The target is a bacterial PTS EIIB type-2 domain-containing protein, from a family that passes phosphate to incoming sugars. Its binding site is a largely nonpolar helix face with polar residues at one end, plus neighbouring loops.

Target sequence: MSSAKYRALVCCRAGMGSSAMLKIKCDQVINEEGYSIATETGNLDAIQDFDGDLVITMSDLAEELLADAKIAHVAGIRNIVDKKEIKEQLEAFLEAVEA

Starting minibinder, 81 residues: SSEEEREEIEEIIFAEIFQEIDRIRRKYKSVKSSPELRILINRLERLLEVAEKYDSEFAKAARKIIKKLLKEYRKKLKKLQ

Structure prediction before any mutation:
């Protein structure tokens, strides 16, 4: 069982390889900054059933999910290796849920 | 620093490997013949050889994915033969 306060689903339209890369980069930022976020990966179908707090994905899918209004918190990443962008998105999520 | 440069090079390598894994998986969805499948298996084996040269989290993740796919694809190959 995860002891983290929040759960995030990392999912990329491109497939499991891209999802694995993004998850590793997110975990690096989470560990460096000390965020209480546990990540997991899944396919696109997992988004519909995900009962956690955040979906982390690439910006194109993020725009679709936010437009649908069914997902409360979505982080869209443009550059999978950009730790600064990942940090900004995770902090925006934390600010929103801890306000 | 040279450690930061090595990490950056490794990230580039594994970004390419993960993209190639995704391309292989997409082609697998439509594979109909043993020769096509053997090509995909060979590509995965080459990627595994590269991933075995590293010990990073990227390499560990890549090896886990590739080994799972190889097991699945080799089983499929036996059925097609």

All structures and binding effects here come from computation rather than measurement.

From the binder's first helix, Asp22 hydrogen-bonds to the start of the target helix, Phe18 rests on target Gly17, Ala20 and Met21, and Glu11 forms a salt bridge with target Lys25. Binder Arg25 and Arg26 reach target Met16 and Ala14, respectively. From the binder's third helix, Phe58 lies against target Met21, Ile24 and Lys25, and Ile65 against target Met16. Every swap is made in the binder, on the running best.

## Design 1

Should Phe18→Val/Phe58→Trp be made, predicted recognition of the target will deteriorate sharply. Both original rings touch target Met21, and the variant cannot be placed reliably. Valine may leave a gap or tryptophan may crowd the helix, but the two effects are not separated.

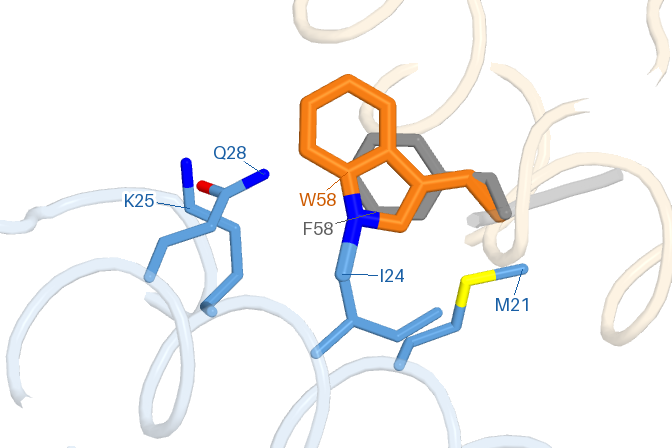
Phe58→Trp, with the old side chain gray, the new one orange, and target Met21, Ile24, Lys25 and Gln28 blue. These views use one predicted model apiece and draw its polar contacts as dashes; the discussion ignores those that don't recur across predictions.

## Design 2

The Asp22→Ser variant is expected to lose affinity. Aspartate hydrogen-bonds to the backbone of target Met16, Gly17 and Ser18, and to the Ser18 side chain. With serine, no dependable binding mode emerges. A helix's first turn exposes amide groups that suit a negative charge, which the short, neutral serine probably cannot replace.

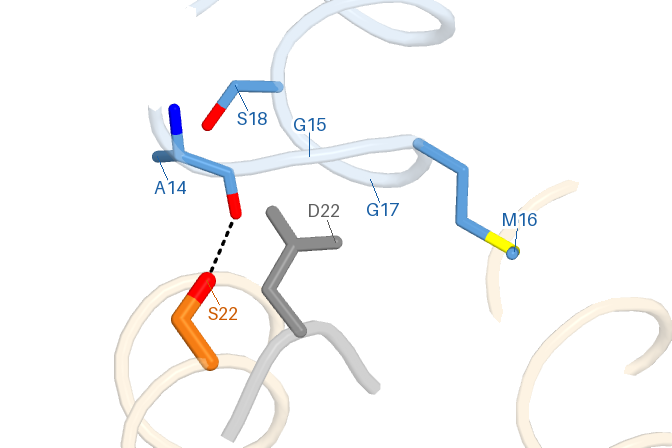
Asp22→Ser beside target Ala14 through Ser18.

## Design 3

Here's what Arg25→Ile/Ile65→Trp does to this binder: it lowers predicted affinity. Both original side chains lean on target Met16, and the variant's position is uncertain. Either replacement could spoil the fit around that methionine.

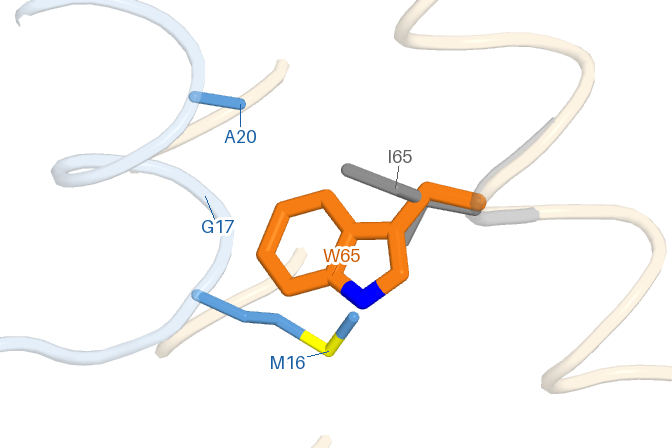
Ile65→Trp, overlaid on the earlier design's pose, near target Met16, Gly17 and Ala20.

## Design 4

Following Ile65→Val, the target is predicted to be bound worse than by the running best. Valine keeps isoleucine's branching but has one carbon fewer. It may fall short of target Met16, though the modelled complex is too uncertain to show this.

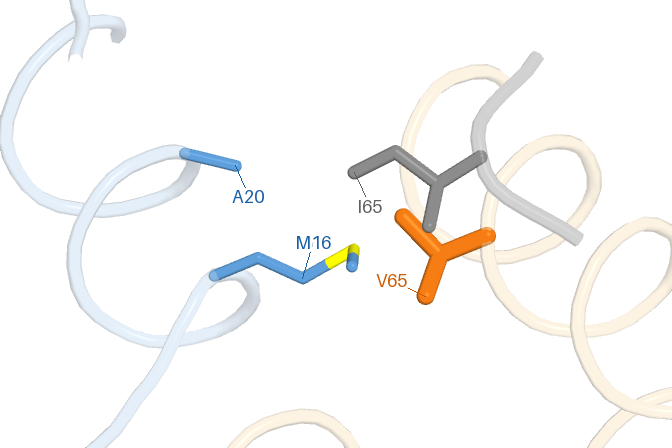
Ile65→Val near target Met16 and Ala20.

## Design 5

Should Phe58→Tyr be made, predicted recognition will improve greatly. The ring stays against target Met21 and Ile24, and the residue now hydrogen-bonds to target Lys25 and Gln28. Its added hydroxyl seems well suited to this border between nonpolar and polar surface. Binder Glu11 also gains contact with target Val81, and binder Glu57 with target Ile24 and Gln28. This becomes the running best.

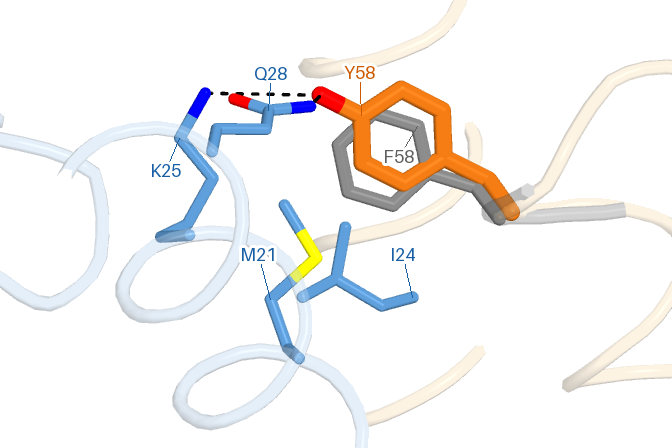
Phe58→Tyr with target Met21, Ile24, Lys25 and Gln28.

## Design 6

The Ala15→Leu/Leu37→Ala variant is expected to gain substantial affinity. On the first helix, Ala15 only grazes target Met21, whereas leucine settles against it. Binder Phe18 also extends its contact to target Ile24. Position 37, on the second helix, makes no lasting target contact either way. Better burial of the methionine is the likelier cause, though neither swap is tested alone. Both carry forward.

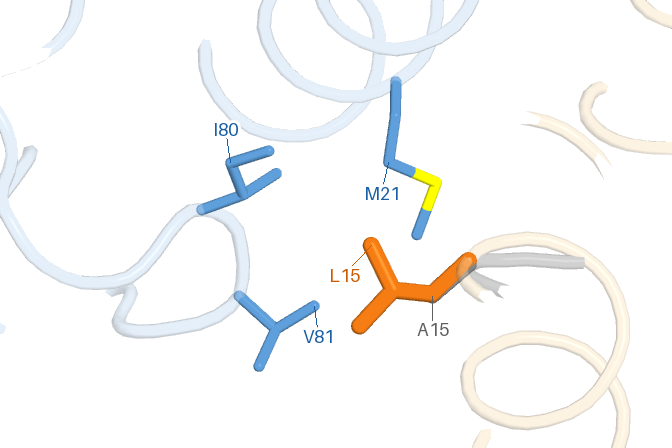
Ala15→Leu with target Met21, Ile80 and Val81.

## Design 7

Here's what Glu11→Ala/Asp22→Leu does: it lowers computed affinity steeply. No reliable complex emerges. Alanine cannot keep the salt bridge to target Lys25, and leucine's side chain cannot accept hydrogen bonds from target Met16 through Ser18, so either loss could contribute.

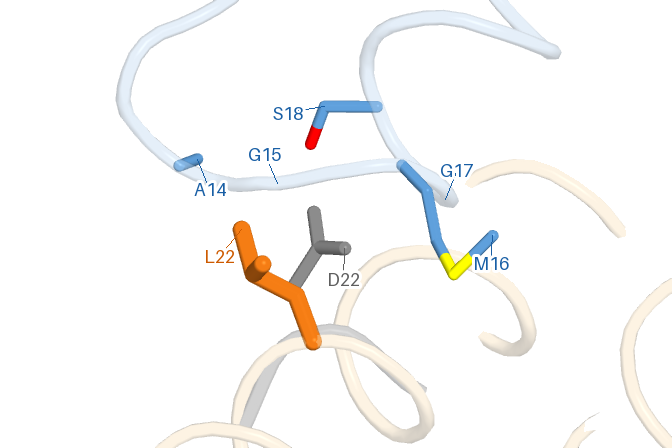
Asp22→Leu, overlaid on the earlier design's pose, beside target Ala14 through Ser18.

## Design 8

Following Ile17→Val/Ala61→Ile, the target is predicted to be bound better than by the running best. On the third helix, Ala61 scarcely reaches target Ile24, while isoleucine presses against it. Position 17 has no stable target contact before or after. The added nonpolar contact plausibly explains the gain, although the pairing leaves that unproven. Both swaps join the running best.

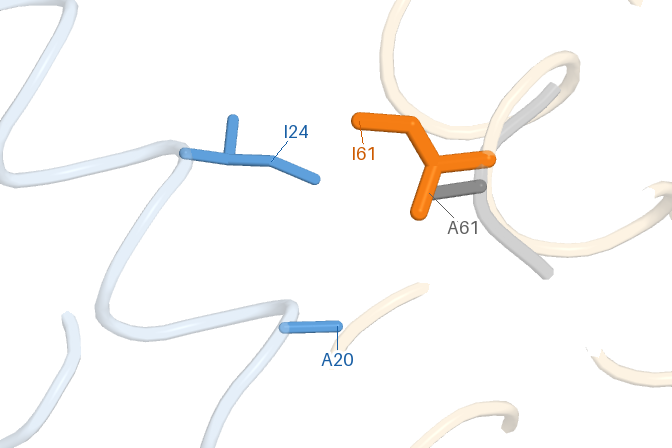
Ala61→Ile with target Ala20 and Ile24.

## Design 9

Should Arg26→Glu be made, predicted recognition will continue essentially unaltered. The hydrogen bond to the backbone of target Ala14 disappears and the charge reverses, suggesting that neither matters much here. The running best keeps arginine.

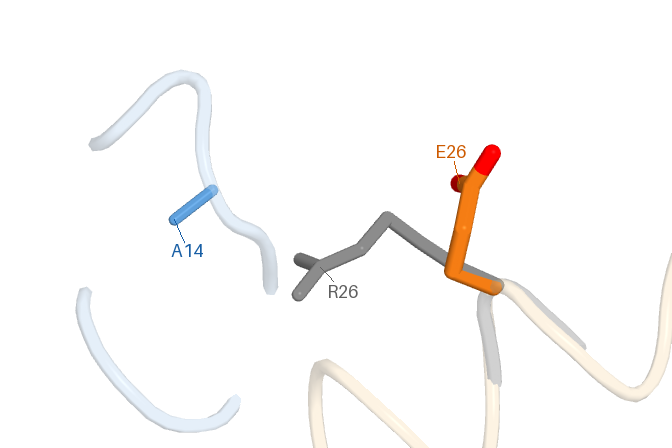
Arg26→Glu near target Ala14.

## Design 10

The Phe18→Tyr/Arg26→Thr variant is expected to lose affinity. Tyrosine covers target Gly17, Ala20, Met21 and Ile24 just as phenylalanine does, while threonine gives up the bond to target Ala14. Since that bond seems dispensable in design 9, suspicion falls on placing a hydroxyl against nonpolar surface, though the contacts show no such penalty.

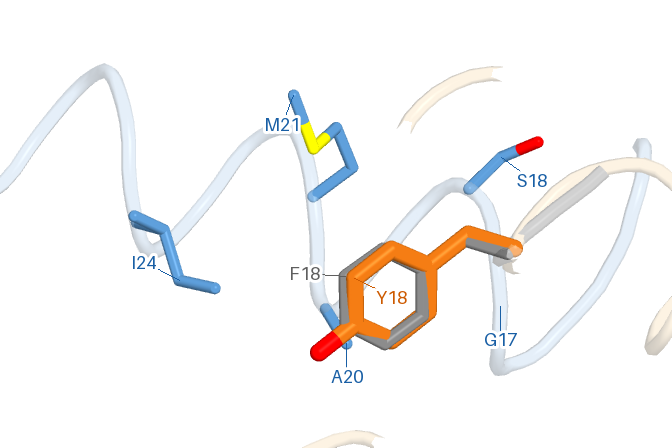
Phe18→Tyr with target Gly17, Ser18, Ala20, Met21 and Ile24.

## Design 11

Here's what Leu15→Asp does to this binder: it lowers modelled affinity severely. Leucine's close contact with target Met21 gives way to glancing contact with target Met21, Ile80 and Val81. Aspartate probably both uncovers the methionine and brings a charge into greasy surroundings.

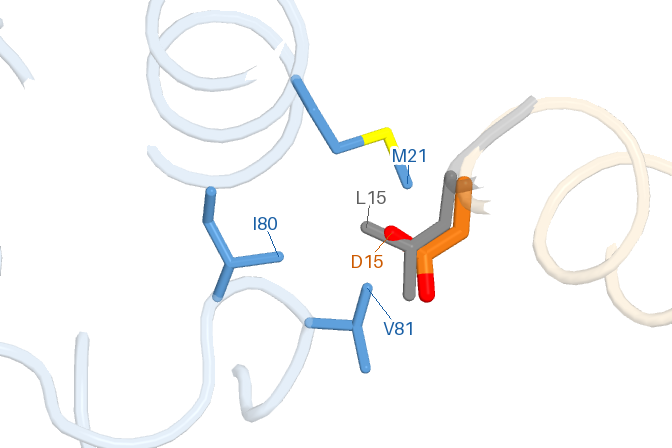
Leu15→Asp with target Met21, Ile80 and Val81.

## Design 12

Following Phe14→Ala/Ile61→His, predicted binding is far worse than for the running best. Histidine still meets target Ile24, and Ala14 rests on target Met21, which Phe14 only brushes. However, binder Leu15 loses that methionine, and binder Glu7 loses the salt bridge to target Lys25 and hydrogen bond to target Gln28 that it makes in the running best. Either swap may shift how the first helix sits.

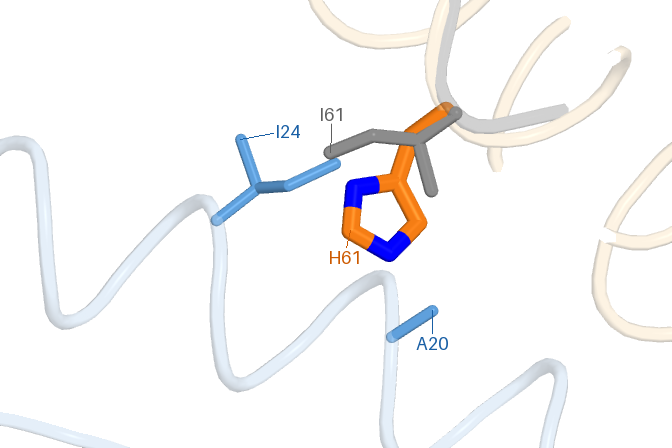
Ile61→His with target Ala20 and Ile24.

## Design 13

Should Phe14→Ile/Asp22→Asn be made, predicted recognition will deteriorate markedly. The variant has no trustworthy placement. Asparagine resembles aspartate in shape but offers no charge to the backbone of target Met16 through Ser18. That may be the cause, but Phe14 could also matter despite its faint contact with target Met21.

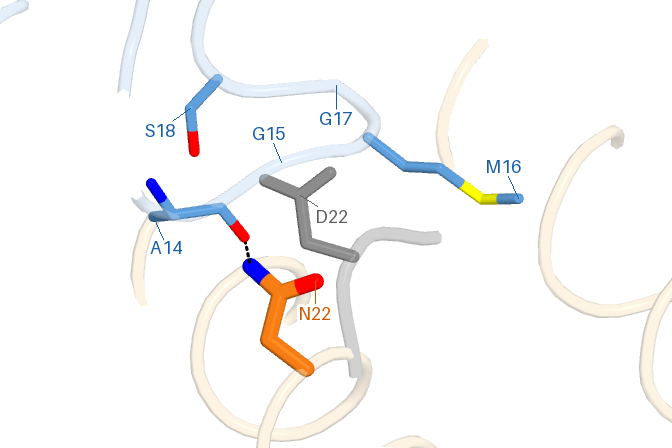
Asp22→Asn beside target Ala14 through Ser18.

## Design 14

The Phe18→Thr/Ile65→Tyr variant is expected to lose a great deal of affinity. Its arrangement on the target is unresolved. Threonine is probably too small to replace a ring spanning target Gly17 to Ile24, and tyrosine may be too bulky beside target Met16.

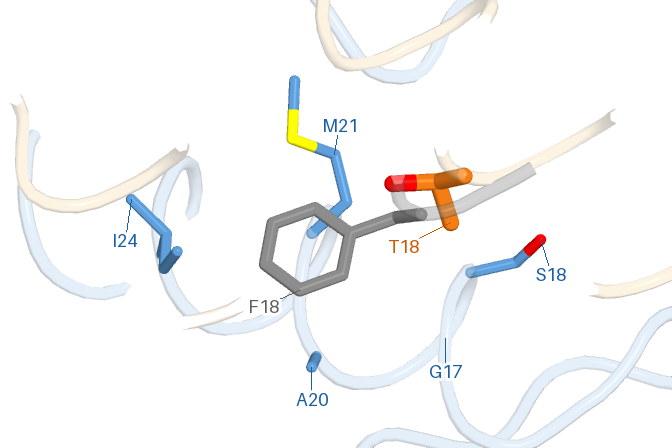
Phe18→Thr with target Gly17, Ser18, Ala20, Met21 and Ile24.

## Design 15

Here's what Ile65→Leu does: it lowers predicted affinity sharply. Isoleucine sits against target Met16, whereas leucine only skims it and target Gly17. Binder Glu7 loses its bonds to target Lys25 and Gln28, and binder Glu11 loses target Val81, although binder Glu57 gains contact with target Ile24. The two side chains are isomers, so the position of the branch appears to matter.

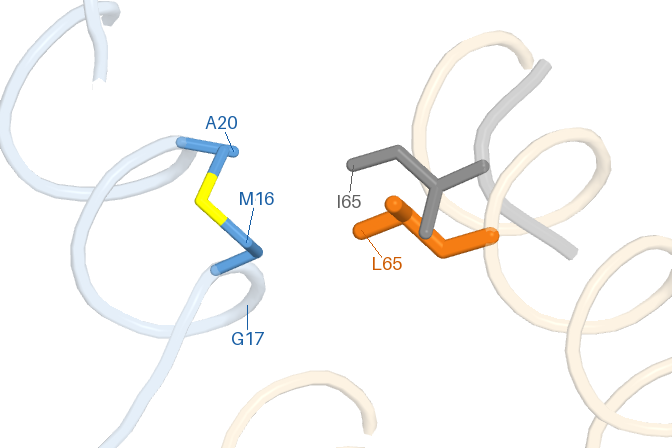
Ile65→Leu near target Met16, Gly17 and Ala20.

## Design 16

Following Asp22→Ile/Tyr58→Leu, the target is expected to be bound much more weakly than by the running best. No convincing complex is found. Neither new side chain can form hydrogen bonds, which likely loosens both ends of the site: target Met16 through Ser18, and target Lys25 and Gln28.

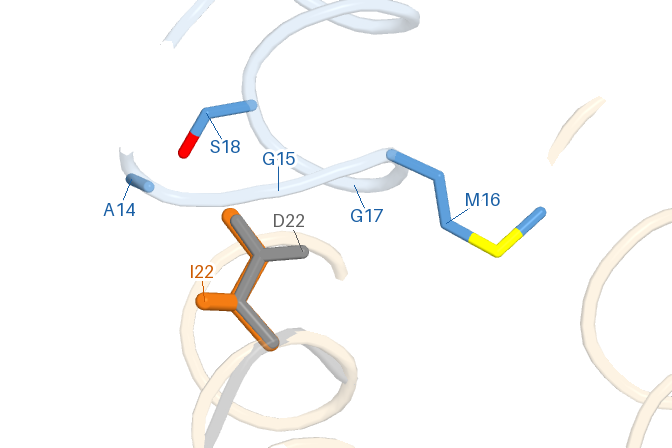
Asp22→Ile, overlaid on the earlier design's pose, beside target Ala14 through Ser18.

## Design 17

Should Glu11→Gln be made, predicted recognition will stay about the same. A hydrogen bond replaces the salt bridge to target Lys25, and contact with target Val81 remains. A neutral polar partner seems sufficient here. The running best retains glutamate.

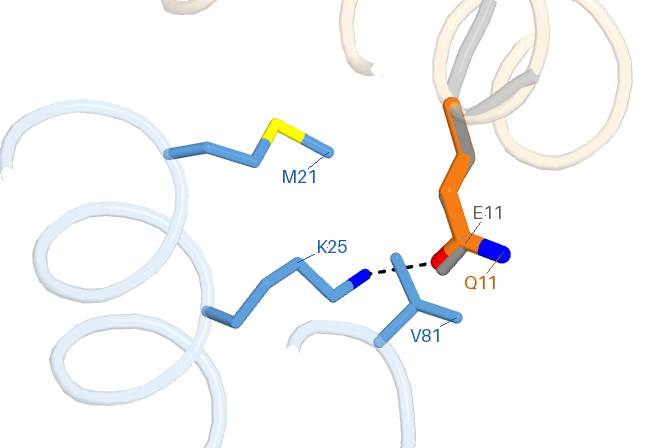
Glu11→Gln with target Met21, Lys25 and Val81.

## Design 18

The Arg26→Ala/Val31→Ala variant is expected to roughly keep the affinity of the running best. The bond to target Ala14 is again lost at little apparent cost, and binder loop position 31 has no persistent target contact with either side chain. Neither swap carries forward.

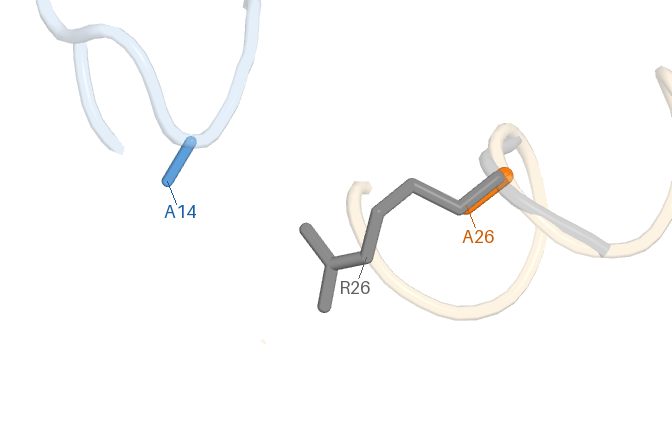
Arg26→Ala near target Ala14.

## What the target wants

The overall best is design 8, which carries Ala15→Leu/Ile17→Val/Leu37→Ala/Phe58→Tyr/Ala61→Ile and is predicted to bind far better than the start.

Final sequence: SSEEEREEIEEIIFLEVFQEIDRIRRKYKSVKSSPEARILINRLERLLEVAEKYDSEYAKIARKIIKKLLKEYRKKLKKLQ

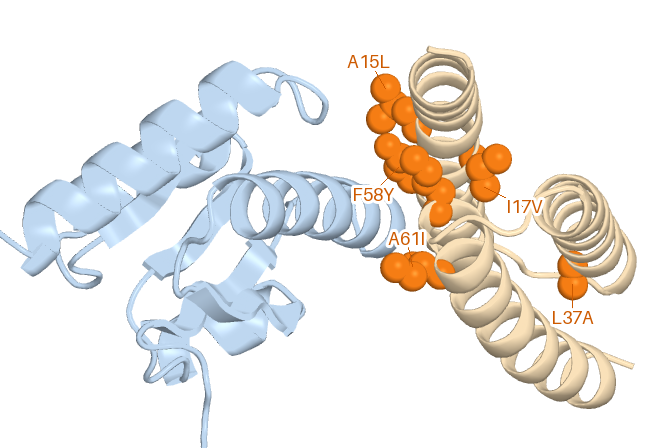
The final complex, with the target pale blue, the binder pale orange, and side chains that differ from the start as orange spheres.

The predictions favor a nonpolar centre between two polar anchors. At one end, binder Asp22 meets the exposed backbone at the start of the target helix. At the other, binder Tyr58 combines ring packing with hydrogen bonds to target Lys25 and Gln28. Between them, the favored binder side chains are Leu15 on target Met21, Phe18 across the helix face, Ile61 on target Ile24 and Ile65 on target Met16, although the evidence for positions 18 and 61 comes only from paired swaps. Binder position 11 accepts glutamate or glutamine, and position 26 is forgiving.

The predictions argue against replacing binder Asp22, putting an acid at position 15, or exchanging Ile65 even for valine or leucine. More tentatively, they disfavor smaller or more polar residues at position 18 and histidine at 61.